The binder covers a mostly helical surface of its target, a RidA family protein, where acidic side chains lie among tyrosines, histidines, lysines and a small nonpolar patch. The binder is an antibody Fv, made of one heavy and one light variable domain.

Target sequence: MKKSIVPEEFRHYFSDWHFSPVIEADGTVYLSGVTAARKDKPISKHPEEQFHDAFYKLGVYLKAAGLDYENIVEMTTFHIDLKKHIDVFSKVKDEYVKAPYPAWSAIGVAEFIPENALVEMRIVAKR

Starting design: VH: QVQLVQSGAEVKKPGASVKVSCKASGYNFLPNHMHWVRQAPGQGLEWMGRILIIADNTKYAPRLQDRVTMTRDTSTSTVYMELSSLRSEDTAVYYCASINYDPSYWGQGTTVTVSS VL: DVVMTQSPLSLPVTLGQPASISCKSSQSLDPKNFLHYINWFQQRPGQSPRRLIYQYDERDPGVPDRFSGSGSGTDFTLKISRVEAEDVGVYYCLQRRDSTYLFGQGTRLEIK

A model of the two together, with the target as the first chain:
Amino acid sequence: MKKSIVPEEFRHYFSDWHFSPVIEADGTVYLSGVTAARKDKPISKHPEEQFHDAFYKLGVYLKAAGLDYENIVEMTTFHIDLKKHIDVFSKVKDEYVKAPYPAWSAIGVAEFIPENALVEMRIVAKR
Amino acid sequence: QVQLVQSGAEVKKPGASVKVSCKASGYNFLPNHMHWVRQAPGQGLEWMGRILIIADNTKYAPRLQDRVTMTRDTSTSTVYMELSSLRSEDTAVYYCASINYDPSYWGQGTTVTVSS
Amino acid sequence: DVVMTQSPLSLPVTLGQPASISCKSSQSLDPKNFLHYINWFQQRPGQSPRRLIYQYDERDPGVPDRFSGSGSGTDFTLKISRVEAEDVGVYYCLQRRDSTYLFGQGTRLEIK
């Protein structure tokens, strides 16, 4: 049986867009794609700020499940202009995600739905 | 309205420690980087370090790394800076500041006086 | 060791005239590295600092357009196109490099 977990700051995803930010099934926690998008705040045009905002949102999702960044087991990250931004993204990631590191794949893509998004993260975490 | 409100002035003896608080109100402070900057009398600004609030991750200026600790309490929206083994040259105004985003915010400053 | 050198340290200016403040870094900033940049701050007498310029050349909200930032590599400049009485104070550049921050010494702007 799956359990939907909806942080209050992102209730509109559940109520308006009809997806769950977080789903737990059998001790495994699946996150919907995390961009820097927040309600009523444009995504920053500055890559470093945007990446910090994305990791903030990731933290909110994890903490709503009673977890933290150390519980991440798998990261798939999708990037606009991957090679241009990956060094800054990786340095920002290291401020949140510590050893032992999750499995990580980084992939370039053409676009995202939110305006100015440079990254979307698909996260699987474990209790 | 956004405010960073710091704790009051402190007078300390050499060898003591001081802990200054910085309380955020009027915005969500969790995405922020909170910096501490000090200014000795008649001198310029000196960066002391910063904390990534949601991750509880710190970076300190190398000169101060052995004596400074920055912490936060998310339930009260407060950041703390503690400086140990105080010396007379630590006499300064201490500021907390949010400077990684638009707009920037600064606390009112906390005067710490270290005298024998 | 990285050094930020700010000049001049004292800058008397006639009202209505332009002013220019320089910061030089001992290490080049890479504009392609989004963790490298210069900010500029103003501290009026008796007040907390306030940011004027973010990310080399972006004015903060509410900062008059007579203030501008520019530069690249090791050399960065804050310009005031027409100095007003309210501009009296000390100006600081701040270098960001990765997770490290370093202020210049400050430039004291005074009206002649």

Binder residues carry H: for the heavy chain or L: for the light chain, and target residues have no prefix. Numbering runs sequentially along each chain rather than following an antibody scheme. All structures and binding effects here are computed, and only experiments could confirm them. Each step modifies the baseline, the best design so far, and its substitutions are kept only if it comes out ahead in the prediction.

## Step 1: Three loops

H:P31 rests against Y56, H:A55 against Y96, and L:F34 against P47, K84, H85 and V88. What happens with H:P31E, H:A55P and L:F34V together?

Result: Predicted binding is far weaker. The binder cannot be placed reliably, so there are no new contacts to interpret. Glutamate near an acidic surface, proline constraining a loop and the loss of a large ring could each contribute.

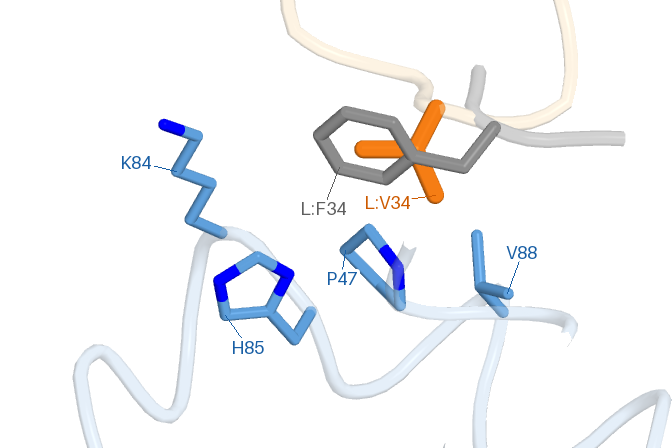
L:F34V near P47, K84, H85 and V88, with the old side chain gray, the new one orange and target residues blue. Only one of the repeated predictions is pictured each time, with dashes for its possible hydrogen bonds; the text goes by what most predictions agree on, which may be fewer bonds.

## Step 2: A larger ring

H:Y101, in CDR-H3, lies against E49 on a target helix. What does H:Y101W do?

Result: Predicted affinity is about the same, so tyrosine stays. Tryptophan reaches E48 and H52 as well as E49, while H:I54 loses touch with G59. The position seems to have room for a larger ring without rewarding it.

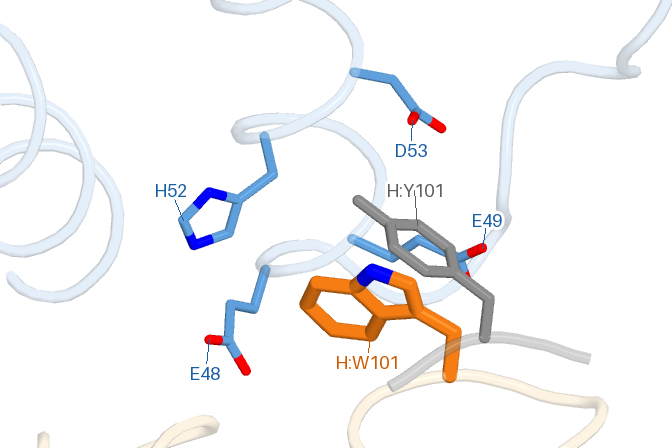
H:Y101W beside E48, E49, H52 and D53.

## Step 3: An asparagine in CDR-H1

H:N32 has no consistent contact with the target. Does H:N32Y make a difference?

Result: It comes out ahead in the prediction and joins the baseline. The tyrosine only grazes R38 and K41, but neighbouring H:H33 gains a hydrogen bond to E95, while H:I54 leaves G59. The benefit may be indirect, with the ring helping to position its loop.

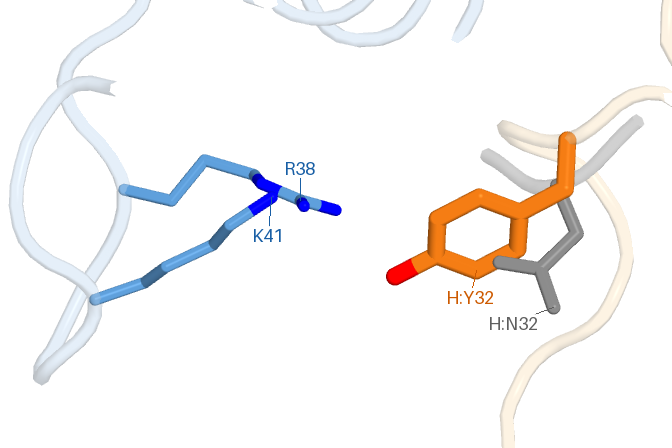
H:N32Y with target residues R38 and K41.

## Step 4: Around Y56

H:N28 hydrogen bonds to Y56, H:I54 touches Y56, K63 and Y96, and L:Y37 has no steady partner on the target. How do H:N28D, H:I54L and L:Y37W fare?

Result: The variant falls far behind in the prediction, and the binder shifts. L:W37 meets H46 and hydrogen bonds to E49, but H:D28 disengages and H:L54 touches only G59. Y56 gains H:Y32 while losing H:L30 and H:P31, and the bond from H:H33 to E95 disappears. The new contacts apparently cannot make up for this disruption.

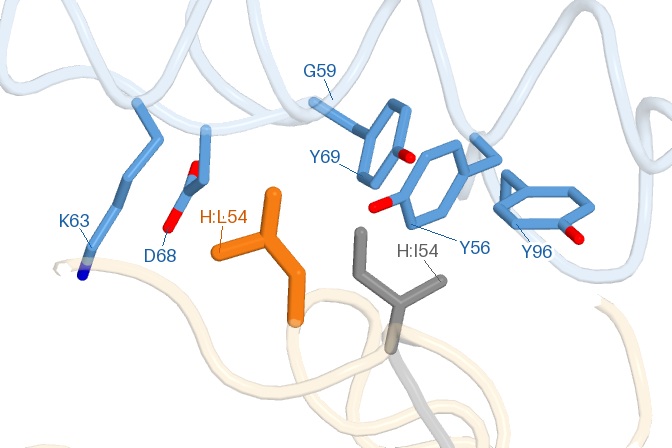
H:I54L among Y56, G59, K63 and Y96.

## Step 5: An alanine in CDR-H2

H:A55 sets its methyl group against Y96. What comes of enlarging it with H:A55V?

Result: Predicted affinity is lower. Valine touches both Y69 and Y96, H:Y101 replaces H:H33 against H52, and acidic H:D102 comes close to E49. A branched side chain may fit this spot only by nudging the rest of the interface.

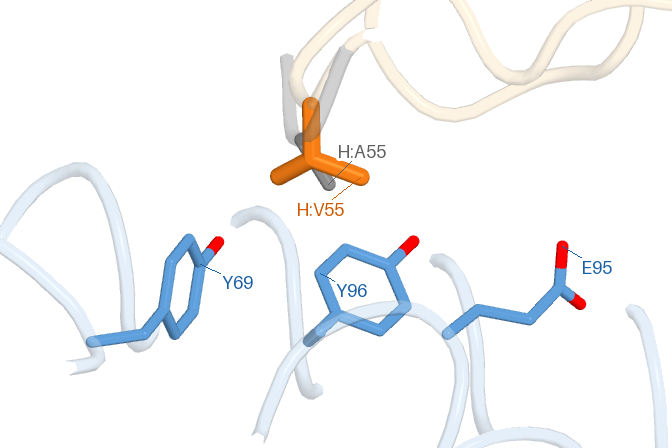
H:A55V next to Y69, E95 and Y96.

## Step 6: Moving an arginine

H:N57 lies against E95, and L:R96 forms a salt bridge with E48. What is the effect of H:N57R with L:R96Y?

Result: Predicted binding hardly changes, and neither substitution is kept. H:R57 touches K98, bringing like charges together. The binder's new L:Y96 lies against E48 and hydrogen bonds to it and K91. Elsewhere, L:Y54 gains a hydrogen bond to E49, while H:H33 loses its bond to E95 and L:D98 its salt bridge with K91. Gains and losses plausibly cancel.

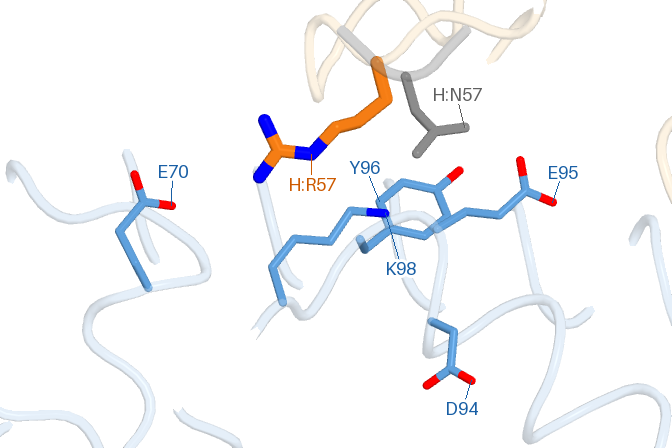
H:N57R near D94, E95, Y96 and K98.

## Step 7: Smaller side chains

H:Y32 brushes R38 and K41, L:F34 covers P47, K84, H85 and V88, and L:D98 pairs with K91. Where do H:Y32H, L:F34I and L:D98G leave the design?

Result: It ends up far behind in the prediction. L:I34 retains P47 and V88, but neither H:H32 nor L:G98 holds a target contact. Losing the salt bridge or the tyrosine from step 3 could be costly, though the effects cannot be separated.

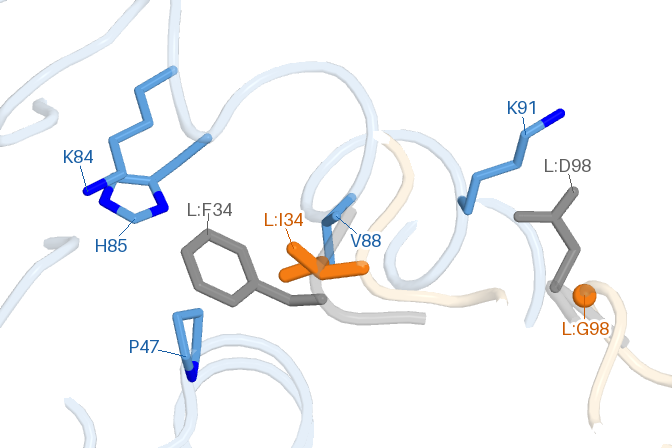
L:F34I and L:D98G with P47, K84, H85, V88 and K91.

## Step 8: Two leucines

H:P103, in CDR-H3, makes no regular target contact, while L:F34, in CDR-L1, spans P47, K84, H85 and V88. What follows from H:P103L and L:F34L?

Result: Predicted binding is stronger, and both enter the baseline. H:L103 stays off the target, and L:L34 touches just P47 and V88. H46 gains H:Y101 while losing its contact with L:Y54 and its hydrogen bond with L:E58. These contacts do not explain the gain, and neither leucine can be credited alone.

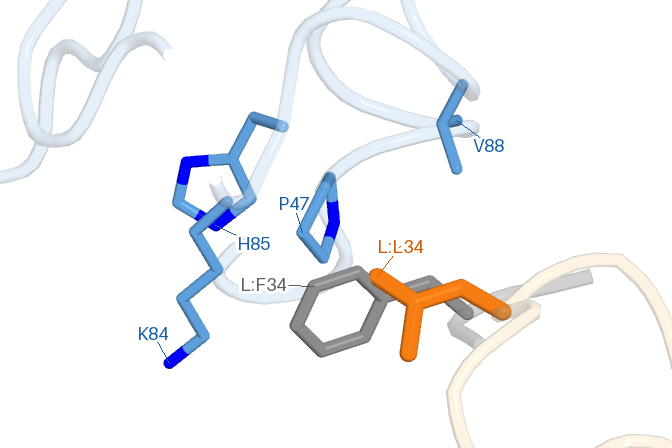
L:F34L facing P47, K84, H85 and V88.

## Step 9: A proline and an arginine

H:P31 sits against Y56, and H:R50 makes a salt bridge with E95. How does the design respond to H:P31L and H:R50K?

Result: Predicted affinity is much lower, although both new residues keep those interactions. H:H33 loses its hydrogen bond to E95, and H:Y101 trades H46 for K41 and S44. Lysine may not reproduce the geometry of arginine's broad charged group, or leucine may loosen a loop that proline restrained.

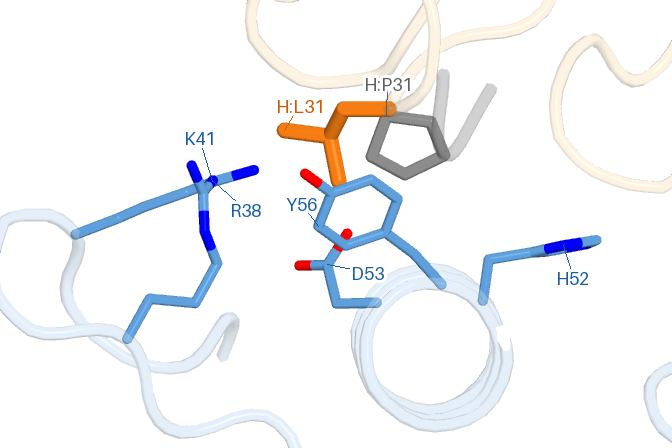
H:P31L near R38, H52, D53 and Y56.

## Step 10: The first loop of each chain

H:N28 hydrogen bonds to Y56, L:L35 nestles among E48, V88 and K91, and L:Y37 just reaches E48. What do H:N28T, L:L35I and L:Y37F bring?

Result: They leave predicted binding far weaker. H:T28 and L:F37 have no stable contacts, and L:I35 keeps only V88. H:F29 and H:Y32 find new partners, but H:P31 leaves Y56 and H:N57 leaves E95. Threonine and isoleucine branch close to the backbone, which may keep them from reaching the old partners.

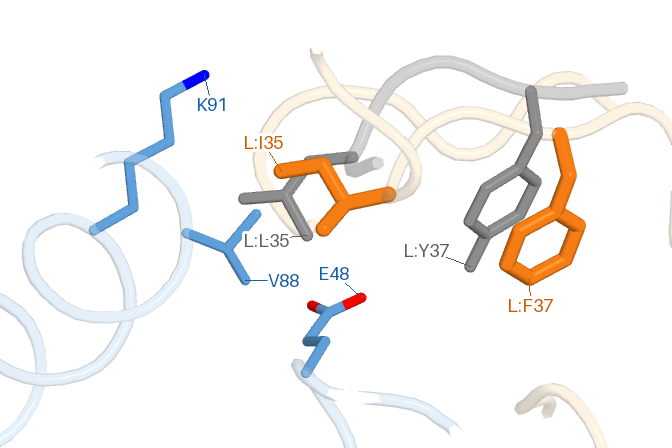
L:L35I and L:Y37F beside E48, V88 and K91.

## Step 11: Valine in a new setting

H:A55 still touches Y96, but the baseline now carries the leucines from step 8. How does H:A55V fare here?

Result: This time it lands far behind in the prediction. Valine again adds Y69, and L:Q55 gains a hydrogen bond to H46. The contacts do not account for so large a loss, but two tests of valine alone suggest that it crowds this site.

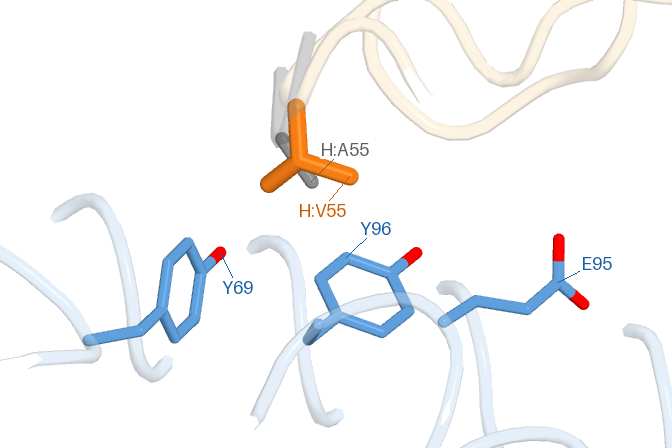
H:A55V with Y69, E95 and Y96.

## Step 12: CDR-H2 and CDR-H3

H:I54 touches Y56, and H:N57 hydrogen bonds to the backbone of E95. H:Y101 lies across H46, E48 and E49, with a hydrogen bond to E48. What happens under H:I54L, H:N57S and H:Y101D?

Result: Predicted affinity drops sharply as the binder changes position. H:L54 adds G59 and K63, but H:S57 scarcely reaches E95. H:D101 hydrogen bonds to S44 and, through its backbone, to E49, yet also sits near the charge of E49. Repulsion there may contribute, as may the light chain's lost packing against P47 and E48.

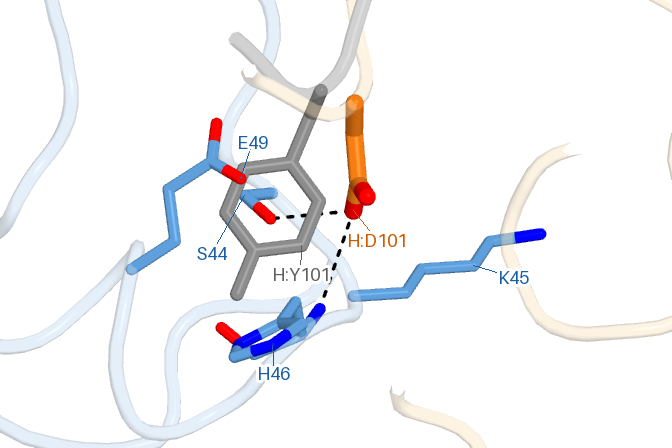
H:Y101D near S44, K45, H46 and E49, with the old binder overlaid on the new pose.

## Step 13: Two aliphatic replacements

H:N57 lies along E95 and bonds to its backbone, while L:L35 contacts E48, V88 and K91. What is the outcome of H:N57L with L:L35I?

Result: Predicted binding is much weaker, and no dependable arrangement of the complex emerges. Leucine's side chain cannot make asparagine's hydrogen bond, and L:L35I also features in the loss at step 10, so either could be responsible.

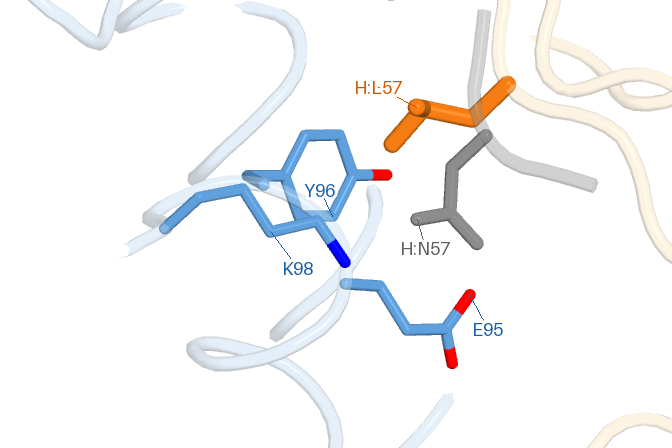
H:N57L near E95, Y96 and K98.

## Step 14: Moving a proline

H:P31 rests on Y56, H:I53 has no lasting target contact, and L:Y37 grazes E48. How do H:P31R, H:I53P and L:Y37T compare with the baseline?

Result: Predicted affinity is higher, and all three are carried forward. H:R31 forms salt bridges with E49 and D53, hydrogen bonds to the backbone of E49, and lies along H52, D53 and Y56. H:P53 and L:T37 stay off the target, and some packing is lost at H:L30, H:L52 and L:L34. A long, positive side chain suits this acidic helix and is a plausible source of the gain, but it is not tested alone.

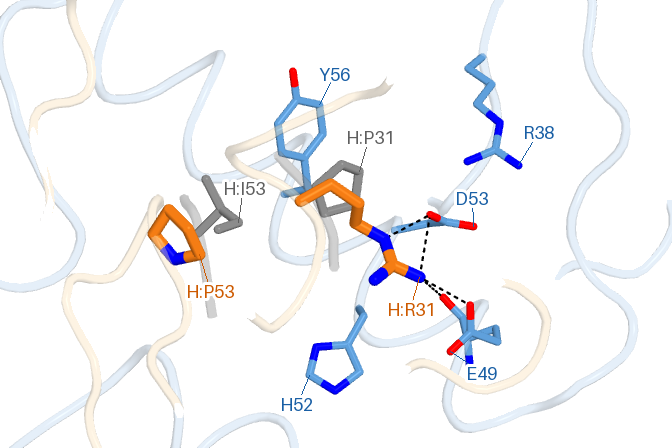
H:P31R and H:I53P with E49, H52, D53 and Y56.

## Step 15: Size and charge

H:L52 touches Y96, H:I54 touches Y56, G59 and Y96, and H:Y101 touches H46 and E49. What do H:L52W, H:I54V and H:Y101K do together?

Result: The prediction puts them far behind, without settling on a trustworthy binding position. Tryptophan may be too bulky beside Y96, or lysine may be a poor replacement for a flat ring despite the nearby acids.

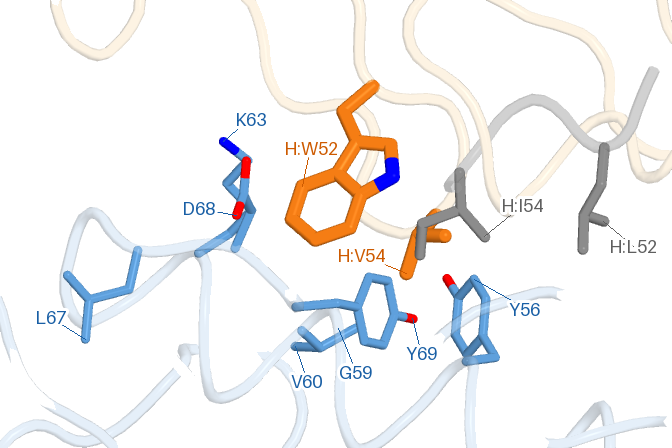
H:I54V and H:L52W near Y56, G59, K63 and Y69.

## Step 16: Two tyrosines and an isoleucine

H:L52 meets Y96, H:N57 bonds to the backbone of E95, and L:D98 forms a salt bridge with K91. What comes of H:L52I, H:N57Y and L:D98Y?

Result: Binding is predicted to be far weaker. H:I52 touches E95 and Y96, H:Y57 touches E95 and K98, and L:Y98 touches K91, but the hydrogen bond and salt bridge are gone. H:R31 also loses its links to E49 and sits near the positive R38. Added packing seems a poor exchange for these polar interactions.

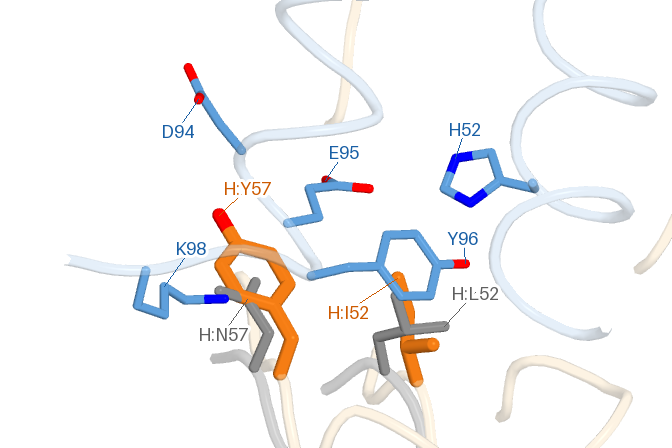
H:N57Y and H:L52I beside H52, E95, Y96 and K98.

## Step 17: One carbon fewer

H:I54 lies against Y56, G59 and Y96. What does H:I54V do on its own?

Result: The prediction is about level, so isoleucine remains. Valine gives up G59 but keeps both tyrosines. This suggests that the G59 contact matters little, and that the loss in step 15 owes more to the other substitutions.

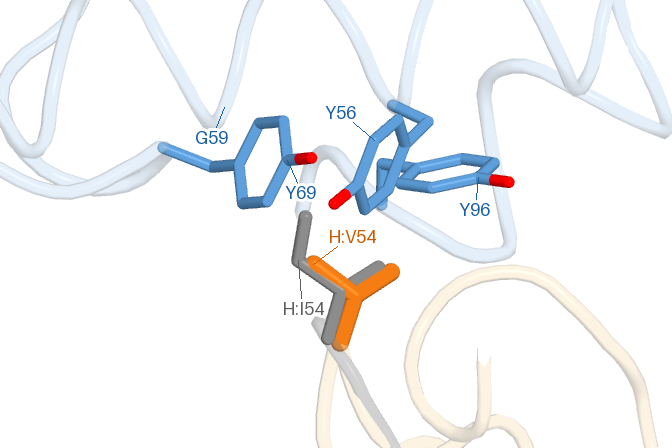
H:I54V among Y56, G59, Y69 and Y96.

## What the predictions favor

The best design is the one from step 14, which comes out far ahead of the start in the prediction. It carries H:P31R, H:N32Y, H:I53P, H:P103L, L:F34L and L:Y37T.

Final design: VH: QVQLVQSGAEVKKPGASVKVSCKASGYNFLRYHMHWVRQAPGQGLEWMGRILPIADNTKYAPRLQDRVTMTRDTSTSTVYMELSSLRSEDTAVYYCASINYDLSYWGQGTTVTVSS VL: DVVMTQSPLSLPVTLGQPASISCKSSQSLDPKNLLHTINWFQQRPGQSPRRLIYQYDERDPGVPDRFSGSGSGTDFTLKISRVEAEDVGVYYCLQRRDSTYLFGQGTRLEIK

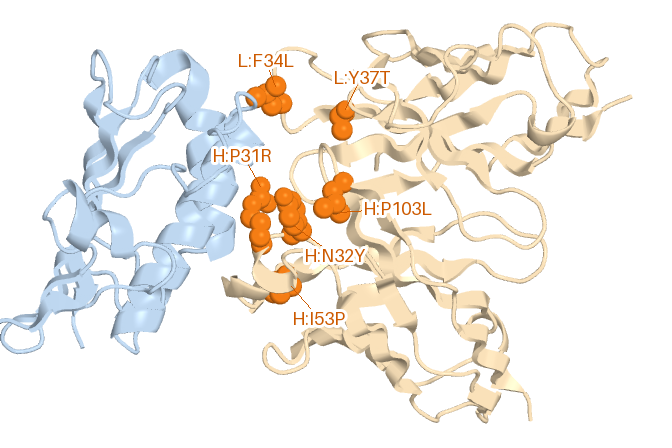
The whole final complex, with the target pale blue, the binder pale orange and side chains that differ from the start as orange spheres.

The predictions favor a binder that complements the target's charges: H:R31 at E49 and D53, H:R50 at E95, L:R96 at E48, and L:D98 at K91. Hydrogen bonds from H:N28 to Y56, and from H:H33 and H:N57 to E95, complete the polar network.

For packing, they favor moderate aliphatic side chains, with H:L52 against Y96, isoleucine or valine at H:54 between Y56 and Y96, and leucines at L:34 and L:35 over P47 and V88. Alanine suits H:55, and either tyrosine or tryptophan serves at H:101. Tyrosine at H:32 improves predicted binding with little direct contact.

The clearest thing to avoid is valine at H:55, which lowers predicted affinity by itself. Charged residues at H:101, leucine at H:54, isoleucine at L:35 and replacements for H:N28 also look unfavorable, though they appear only in combinations. On this surface, the predictions favor matched charges and well-fitted side chains over extra bulk.